# Fitting a nanobody to a Streptomyces phosphopantetheine attachment domain

This site posed a problem of mixed chemistry. Its helices place methionine, leucine and isoleucine among arginines, a lysine and a glutamate, so a binder has to cover greasy surface without burying a charge unpaired. The target was a Streptomyces protein annotated as a phosphopantetheine attachment site, possibly one domain of it, and the binder was a 126-residue nanobody. All structures and binding outcomes here came from computational prediction, not from measurement.

Target sequence: MTAEIKSIVARVLEIPVDSVHDDLSPETSGVWTSLNHVRLIAAVEDAYSIKFQSNEIRSVRSVSALRRIVLMKTGGRRHESAE

Starting nanobody: QVQLQESGGGLVQAGGSLRLSCAASGGIDSIDIMAWFRQAPGKAREFAAGILLEGGTTDYEDSVKGRFTISRDNAKNTMYLQMNSLKPEDTAVYYCAAMEEEEEPRPHSPESYAYWGKGTQVTVSS

Backbone model:
């Protein structure tokens, strides 16, 4: 799950995956704009088949926070890939 | 190091409500997730509801969704489970559990939880 989340963040923010750290946040990263925040939430919702509530969307202040919310909503199970 | 104490269990008629409390003490700064598990007679202990302490994200087992609400009072280090529209199949011992932060937690698995309360009995009569 950690690697999957970081790959999604890297794709949406258009940055190298190696630069996606747990403390990366919209307050410290110019590429994490309000538009990209919305895109990031949507990409994660699609990848894990989950829905964020408004308070959860506002609480995503880091990659770590994003990952923990996904863990709770999925029960910690990785999405099983085809095959 | 972490101690959990449940309260609020009891006997209630079907359709009624109960509120369980879990008071946490000790080295609670390391706790990431708290949950309620329940064990009906002759069954395995199963996840009922969980809460991520940072941000308050919740999750529920399907059979209690819409009827149970987990919440936390940060000032009191207390977690609650509001149980509404209770059914006889909700009869179980309810356990409070806590998990420290880890990279790949499994919030629905009892094995991921290091700290447990002694349990409180909830009995729902017809």

Numbering runs sequentially along each chain, not by an antibody scheme. At the start, the binder's CDR1 paired D32 with target R68, CDR2 lay across target R68, I69 and M72, and CDR3 reached target T2, L71, M72 and G75. Every replacement was made in the nanobody and compared with the baseline, the best design up to that point.

## 1. H108->R

H108, in CDR3, rested against target G75. With H108->R, predicted binding was enhanced, and this became the baseline. The arginine only grazed G75, while binder E101 gained a salt bridge to target R68 and the binder's G55 backbone hydrogen-bonded to target N55. The benefit was probably indirect.

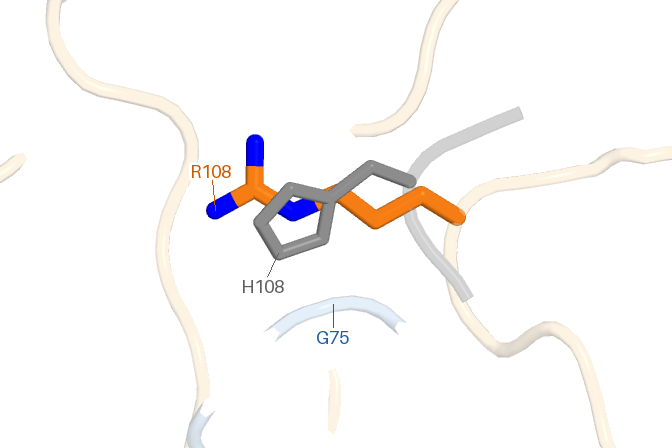
H108->R beside target G75, with the old side chain gray, the new one orange and target residues blue. Here and below, any dashes link polar atoms that lie close in one sampled model; the text follows the consensus of the predictions, so the two can differ.

## 2. I51->L and L52->Y

In CDR2, I51 brushed target M72, and L52 sat against target R68, I69 and M72. The predicted verdict on the pair was severe impairment. No reliable binding arrangement emerged. Tyrosine may have been too bulky for the leucine's place, though the replacements were not separated.

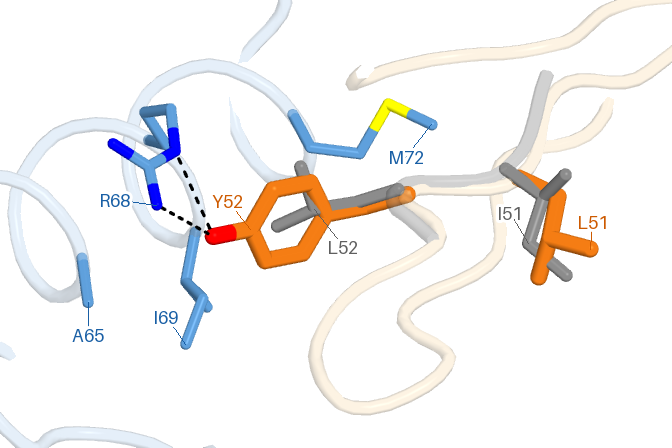
I51->L and L52->Y with target A65, R68, I69 and M72.

## 3. E54->R and P107->I

E54, in CDR2, skimmed target S59, and P107, in CDR3, lay on target M72. Predicted binding by this variant trailed the baseline. R54 found no lasting partner, while I107 reached both L71 and M72. Added positive charge near a basic surface, or lost proline rigidity, could have been responsible.

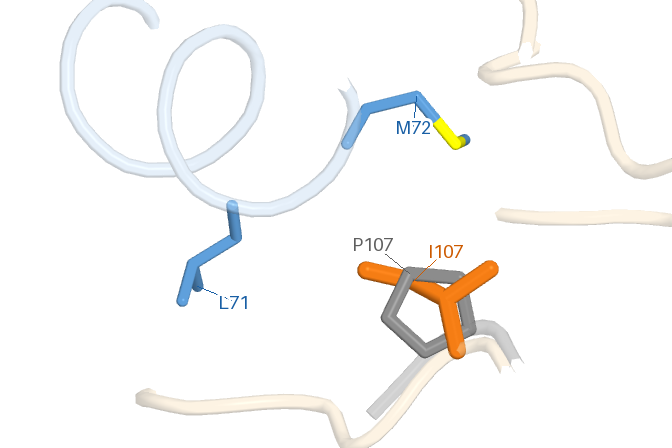
P107->I with target L71 and M72.

## 4. P105->H

P105, in CDR3, leaned on target L71. With P105->H applied, predicted binding went down. Histidine kept that contact, but the neighboring E104 lost its hydrogen bond to the target's T2 backbone, and E103 made a new one to T2. A polar ring may have been a poorer partner for leucine.

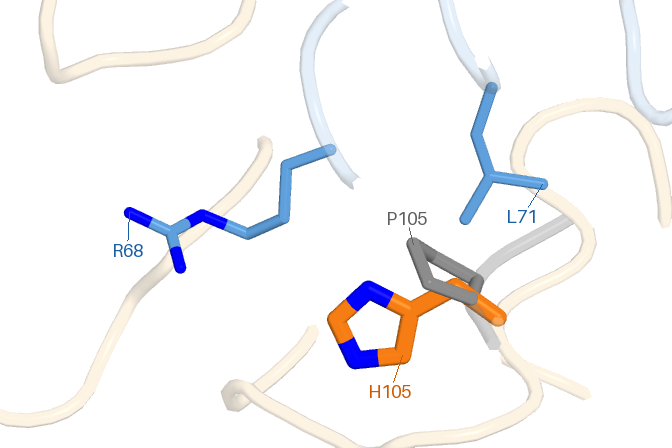
P105->H with target R68 and L71.

## 5. R108->Y

R108 made only glancing contact with target G75. When tyrosine went in, predicted affinity fell. The complex could not be modelled with confidence, so contacts offer no explanation.

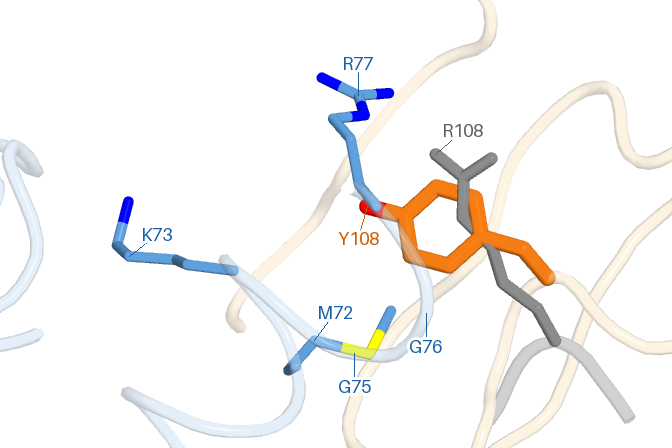
R108->Y with target M72, K73, G75, G76 and R77.

## 6. G50->R and I51->S

Both CDR2 residues lay at the fringe of target M72. In this mutant, predicted binding was greatly diminished. There was no dependable model of the complex. Arginine may have crowded the methionine, or serine may have weakened the nanobody's own packing.

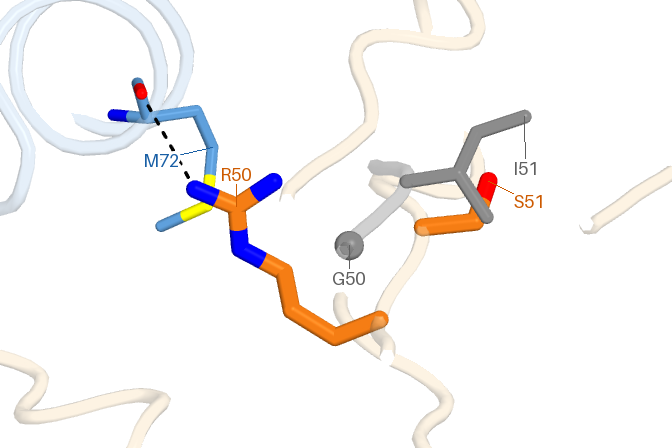
G50->R and I51->S near target M72.

## 7. L52->W and E54->R

L52 covered target R68, I69 and M72, while E54 just reached target S59. The prediction was a large impairment, with no trustworthy placement of the binder. As in mutant 2, a large ring at 52 may not have fitted, but R54 had also appeared in a weaker design and could share the blame.

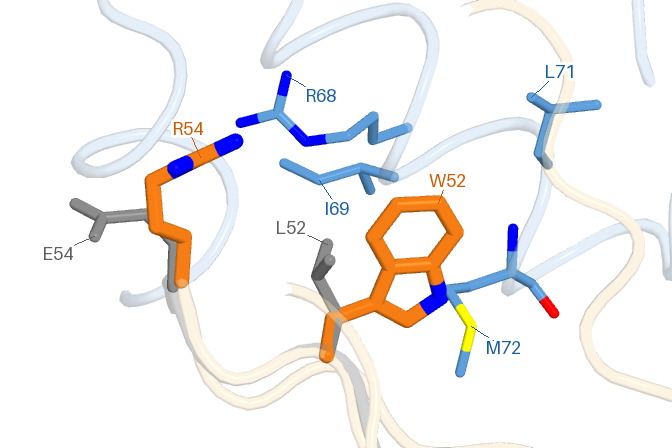
L52->W and E54->R, laid onto the earlier design's pose, with target R68, I69, L71 and M72.

## 8. D59->N

The binder's D59, at the end of CDR2, pressed against target M72. Predicted binding by the D59->N variant surpassed the baseline, and it was carried forward. Asparagine hydrogen-bonded to the M72 backbone. Its amide can donate to a carbonyl, which a charged aspartate cannot, and this probably explained the gain from so small a change in shape.

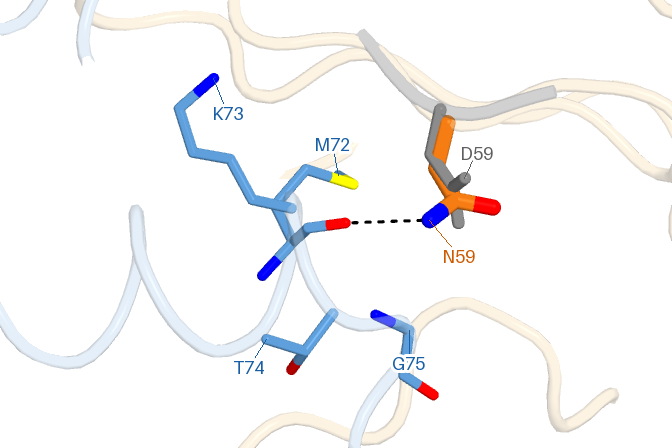
D59->N with target M72, K73, T74 and G75.

## 9. E54->D and R108->D

E54 grazed target S59, and R108 now rested on target G75. With both replaced by aspartate, predicted binding went down. D54 had no persistent contact, D108 hardly reached G75, and binder E101 stopped packing against target R68. The shorter side chains may have lacked reach, but neither was tested alone.

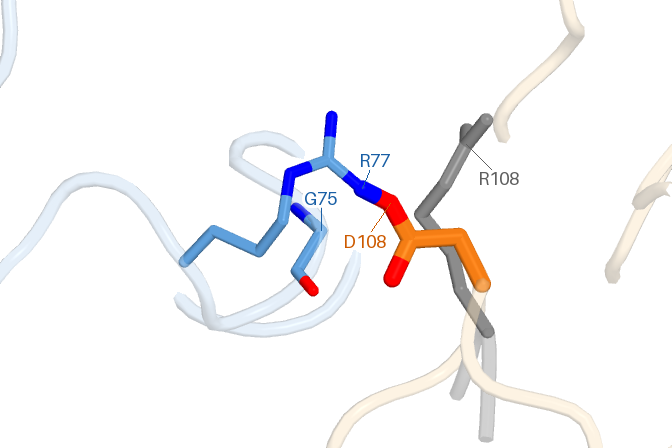
R108->D with target G75 and R77.

## 10. E102->Q and P105->F

In CDR3, E102 brushed target R68, and P105 lay against target R68 and L71. When the pair went in, predicted affinity rose, giving a new baseline. Q102 remained peripheral, F105 covered the same residues as the proline, and binder P107 gained contact with L71. A phenyl ring plausibly suits a leucine beside an arginine, although this mutant could not apportion the credit.

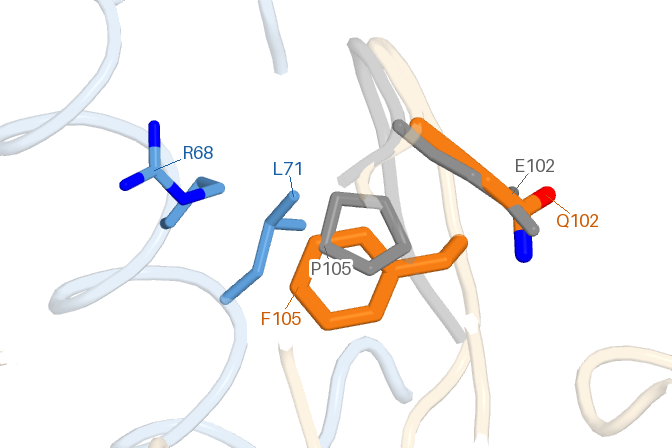
E102->Q and P105->F with target R68 and L71.

## 11. F105->L

F105 spanned target R68 and L71. With F105->L, predicted binding was diminished. Leucine touched both, but binder P107 left L71 and E104 lost its hydrogen bond to the target's T2 backbone. Hydrophobicity alone seemed insufficient, which suggested that the ring's broad, flat face mattered.

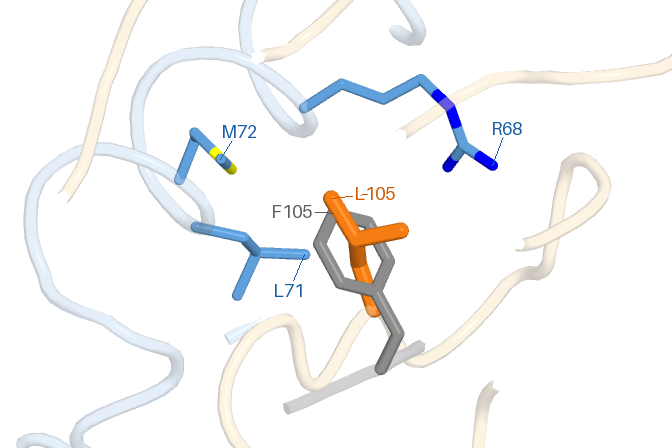
F105->L with target R68, L71 and M72.

## 12. G55->A

The binder's G55, in CDR2, made a backbone hydrogen bond to target N55. The predicted verdict on G55->A was improvement, and the alanine was kept. The bond survived, and the new methyl group met target I69. That extra nonpolar contact, perhaps with a stiffer loop, apparently outweighed the loss of CDR3 contacts from E104 to the T2 backbone and from P107 to L71.

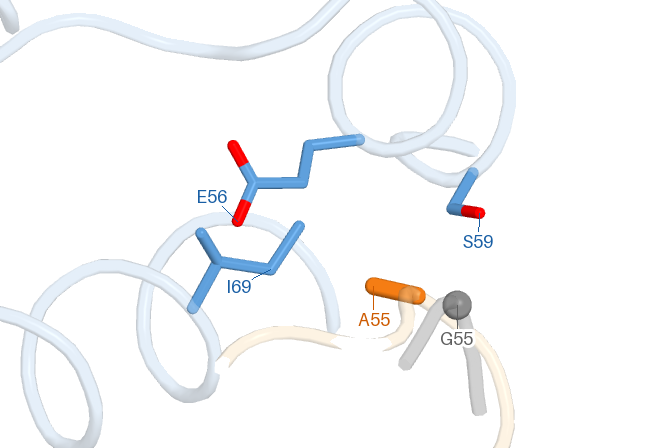
G55->A with target E56, S59 and I69.

## 13. T57->D

T57, in CDR2, hydrogen-bonded to target E56 and nestled against E56, M72 and K73. Predicted binding by the T57->D variant trailed the baseline badly. Aspartate formed a salt bridge with K73, but it also put a negative charge next to E56 and against the greasy I69 and M72. Repulsion and the lost hydrogen bond probably cost far more than the bridge returned.

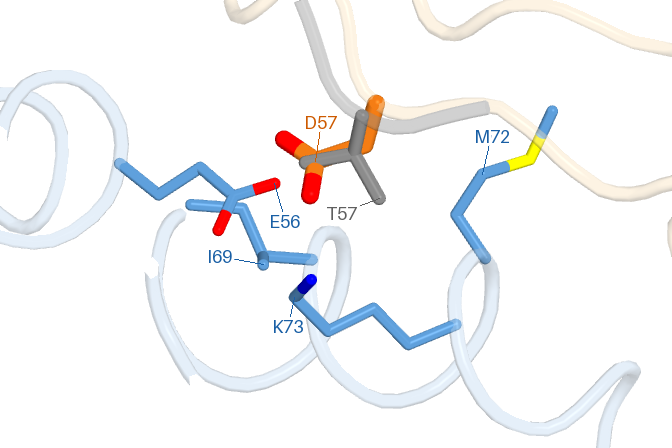
T57->D with target E56, I69, M72 and K73.

## 14. G50->M

G50 scarcely contacted target M72. With G50->M applied, predicted binding went down. The new side chain did settle against M72, but binder P107 lost its hold on target M72 and G75. Filling this space seemed to displace CDR3, consistent with the crowding suspected in mutant 6.

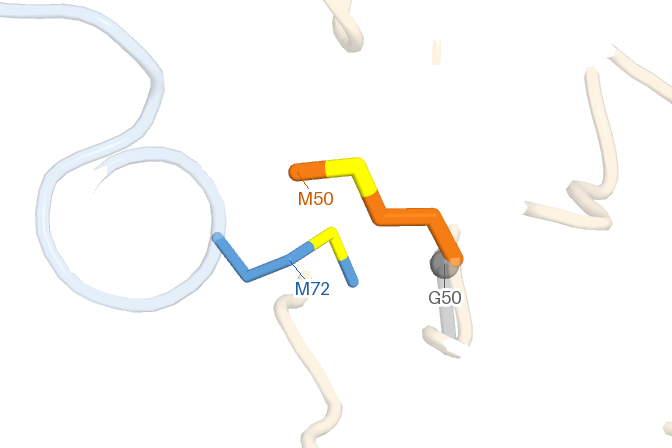
G50->M with target M72.

## 15. I33->V and R106->N

I33, in CDR1, lay on target M72, while R106, in CDR3, had no regular partner. When both replacements went in, predicted affinity rose, and this became the baseline. V33 kept the M72 contact, and N106 grazed target G75. Binder E103 and E104 gained hydrogen bonds to target T2, and E104 also met M1, suggesting that CDR3 sat better against the target's N-terminus.

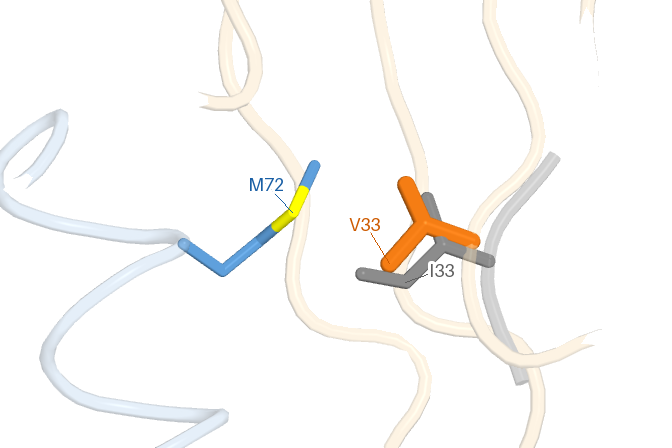
I33->V with target M72.

## 16. F105->D

F105 still covered target R68 and L71. With F105->D, predicted binding was diminished. Aspartate formed a salt bridge with R68 but abandoned L71, and binder E101 switched its own bridge from R68 to target R67. The mutant appeared to give up nonpolar contact merely to reshuffle charge pairs.

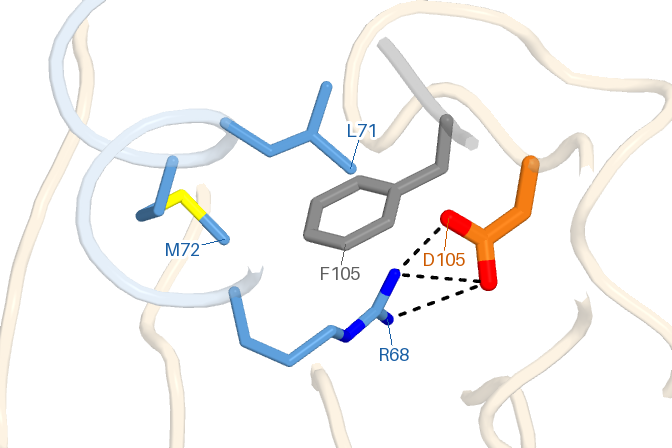
F105->D with target R68, L71 and M72.

## 17. P107->V and S112->D

In CDR3, P107 touched target L71, M72 and G75, whereas S112 had no consistent contact. The predicted verdict was essentially no change, and the baseline stood. V107 retained only M72, and D112 stayed out of the interface. The contacts did not explain why the smaller footprint was tolerated.

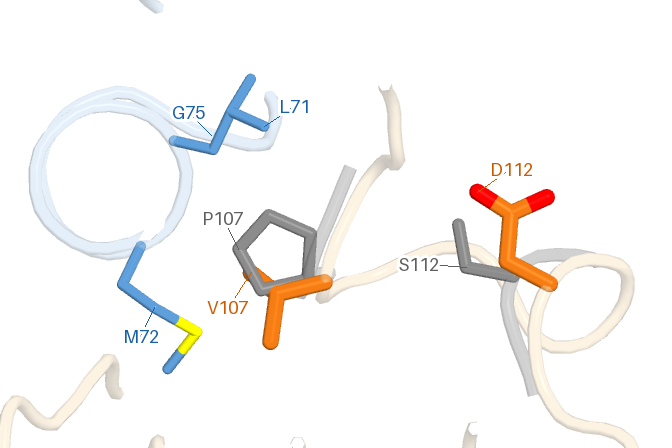
P107->V and S112->D with target L71, M72 and G75.

## 18. L52->E

L52 lay across target R68, I69 and M72. Predicted binding by the L52->E variant fell short of the baseline. Glutamate bridged to R68 but lost I69, while binder E101 lost both its R68 bridge and its hydrogen bond to target S64. The new acid probably competed with an existing one for the same arginine.

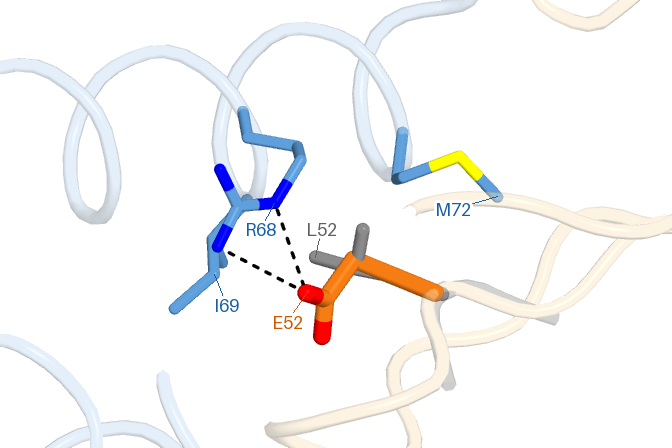
L52->E with target R68, I69 and M72.

## 19. N106->R

N106 lightly touched target G75. With arginine restored, predicted binding went down. R106 again found no stable partner, binder V33 lost target M72, and E101 lost its bond to target S64. This reversal indicated that asparagine had contributed in mutant 15, perhaps by removing a positive charge near the target's basic residues. The value of V33 remained unresolved.

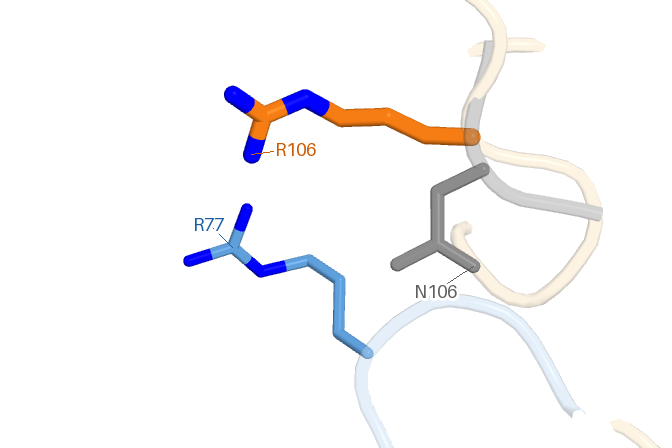
N106->R near target R77, with the old binder laid onto the new pose.

## What this target wants

The best design was mutant 15, carrying I33->V, G55->A, D59->N, E102->Q, P105->F, R106->N and H108->R. It was predicted to bind far better than the start, with a confidently modelled interface.

Final nanobody: QVQLQESGGGLVQAGGSLRLSCAASGGIDSIDVMAWFRQAPGKAREFAAGILLEAGTTNYEDSVKGRFTISRDNAKNTMYLQMNSLKPEDTAVYYCAAMEEQEEFNPRSPESYAYWGKGTQVTVSS

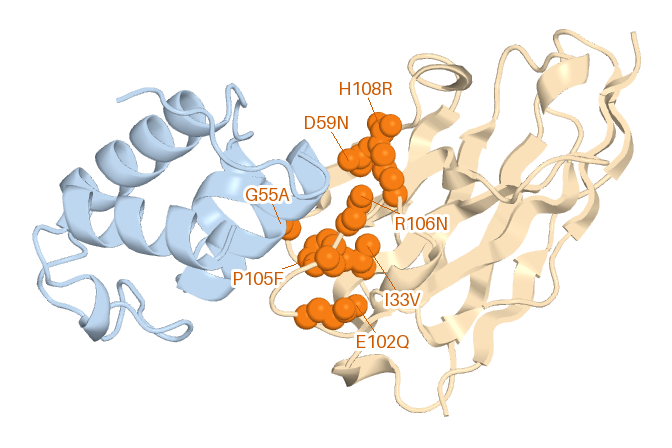
The final complex, with the target pale blue, the binder pale orange and side chains that differ from the start as orange spheres.

The predictions favored compact nonpolar cover for target I69, L71 and M72, supplied by binder V33, L52, A55 and P107, with phenylalanine at 105 spanning target L71 and R68. Around that patch they favored neutral hydrogen-bonding groups: binder T57 for target E56, and binder N59 for the M72 backbone. Acids belonged at the rim, where binder D32 and E101 paired with target R68, and E103 and E104 held target T2. Asparagine at 106 and arginine at 108 were preferred despite little direct contact.

The predictions disfavored side-chain bulk at binder position 50 and, less certainly, large aromatics at 52. They also went against acids at 52, 57 and 105. Each of those made a salt bridge, yet each weakened predicted binding, apparently because it sacrificed a better contact, met a like charge or took a partner already in use.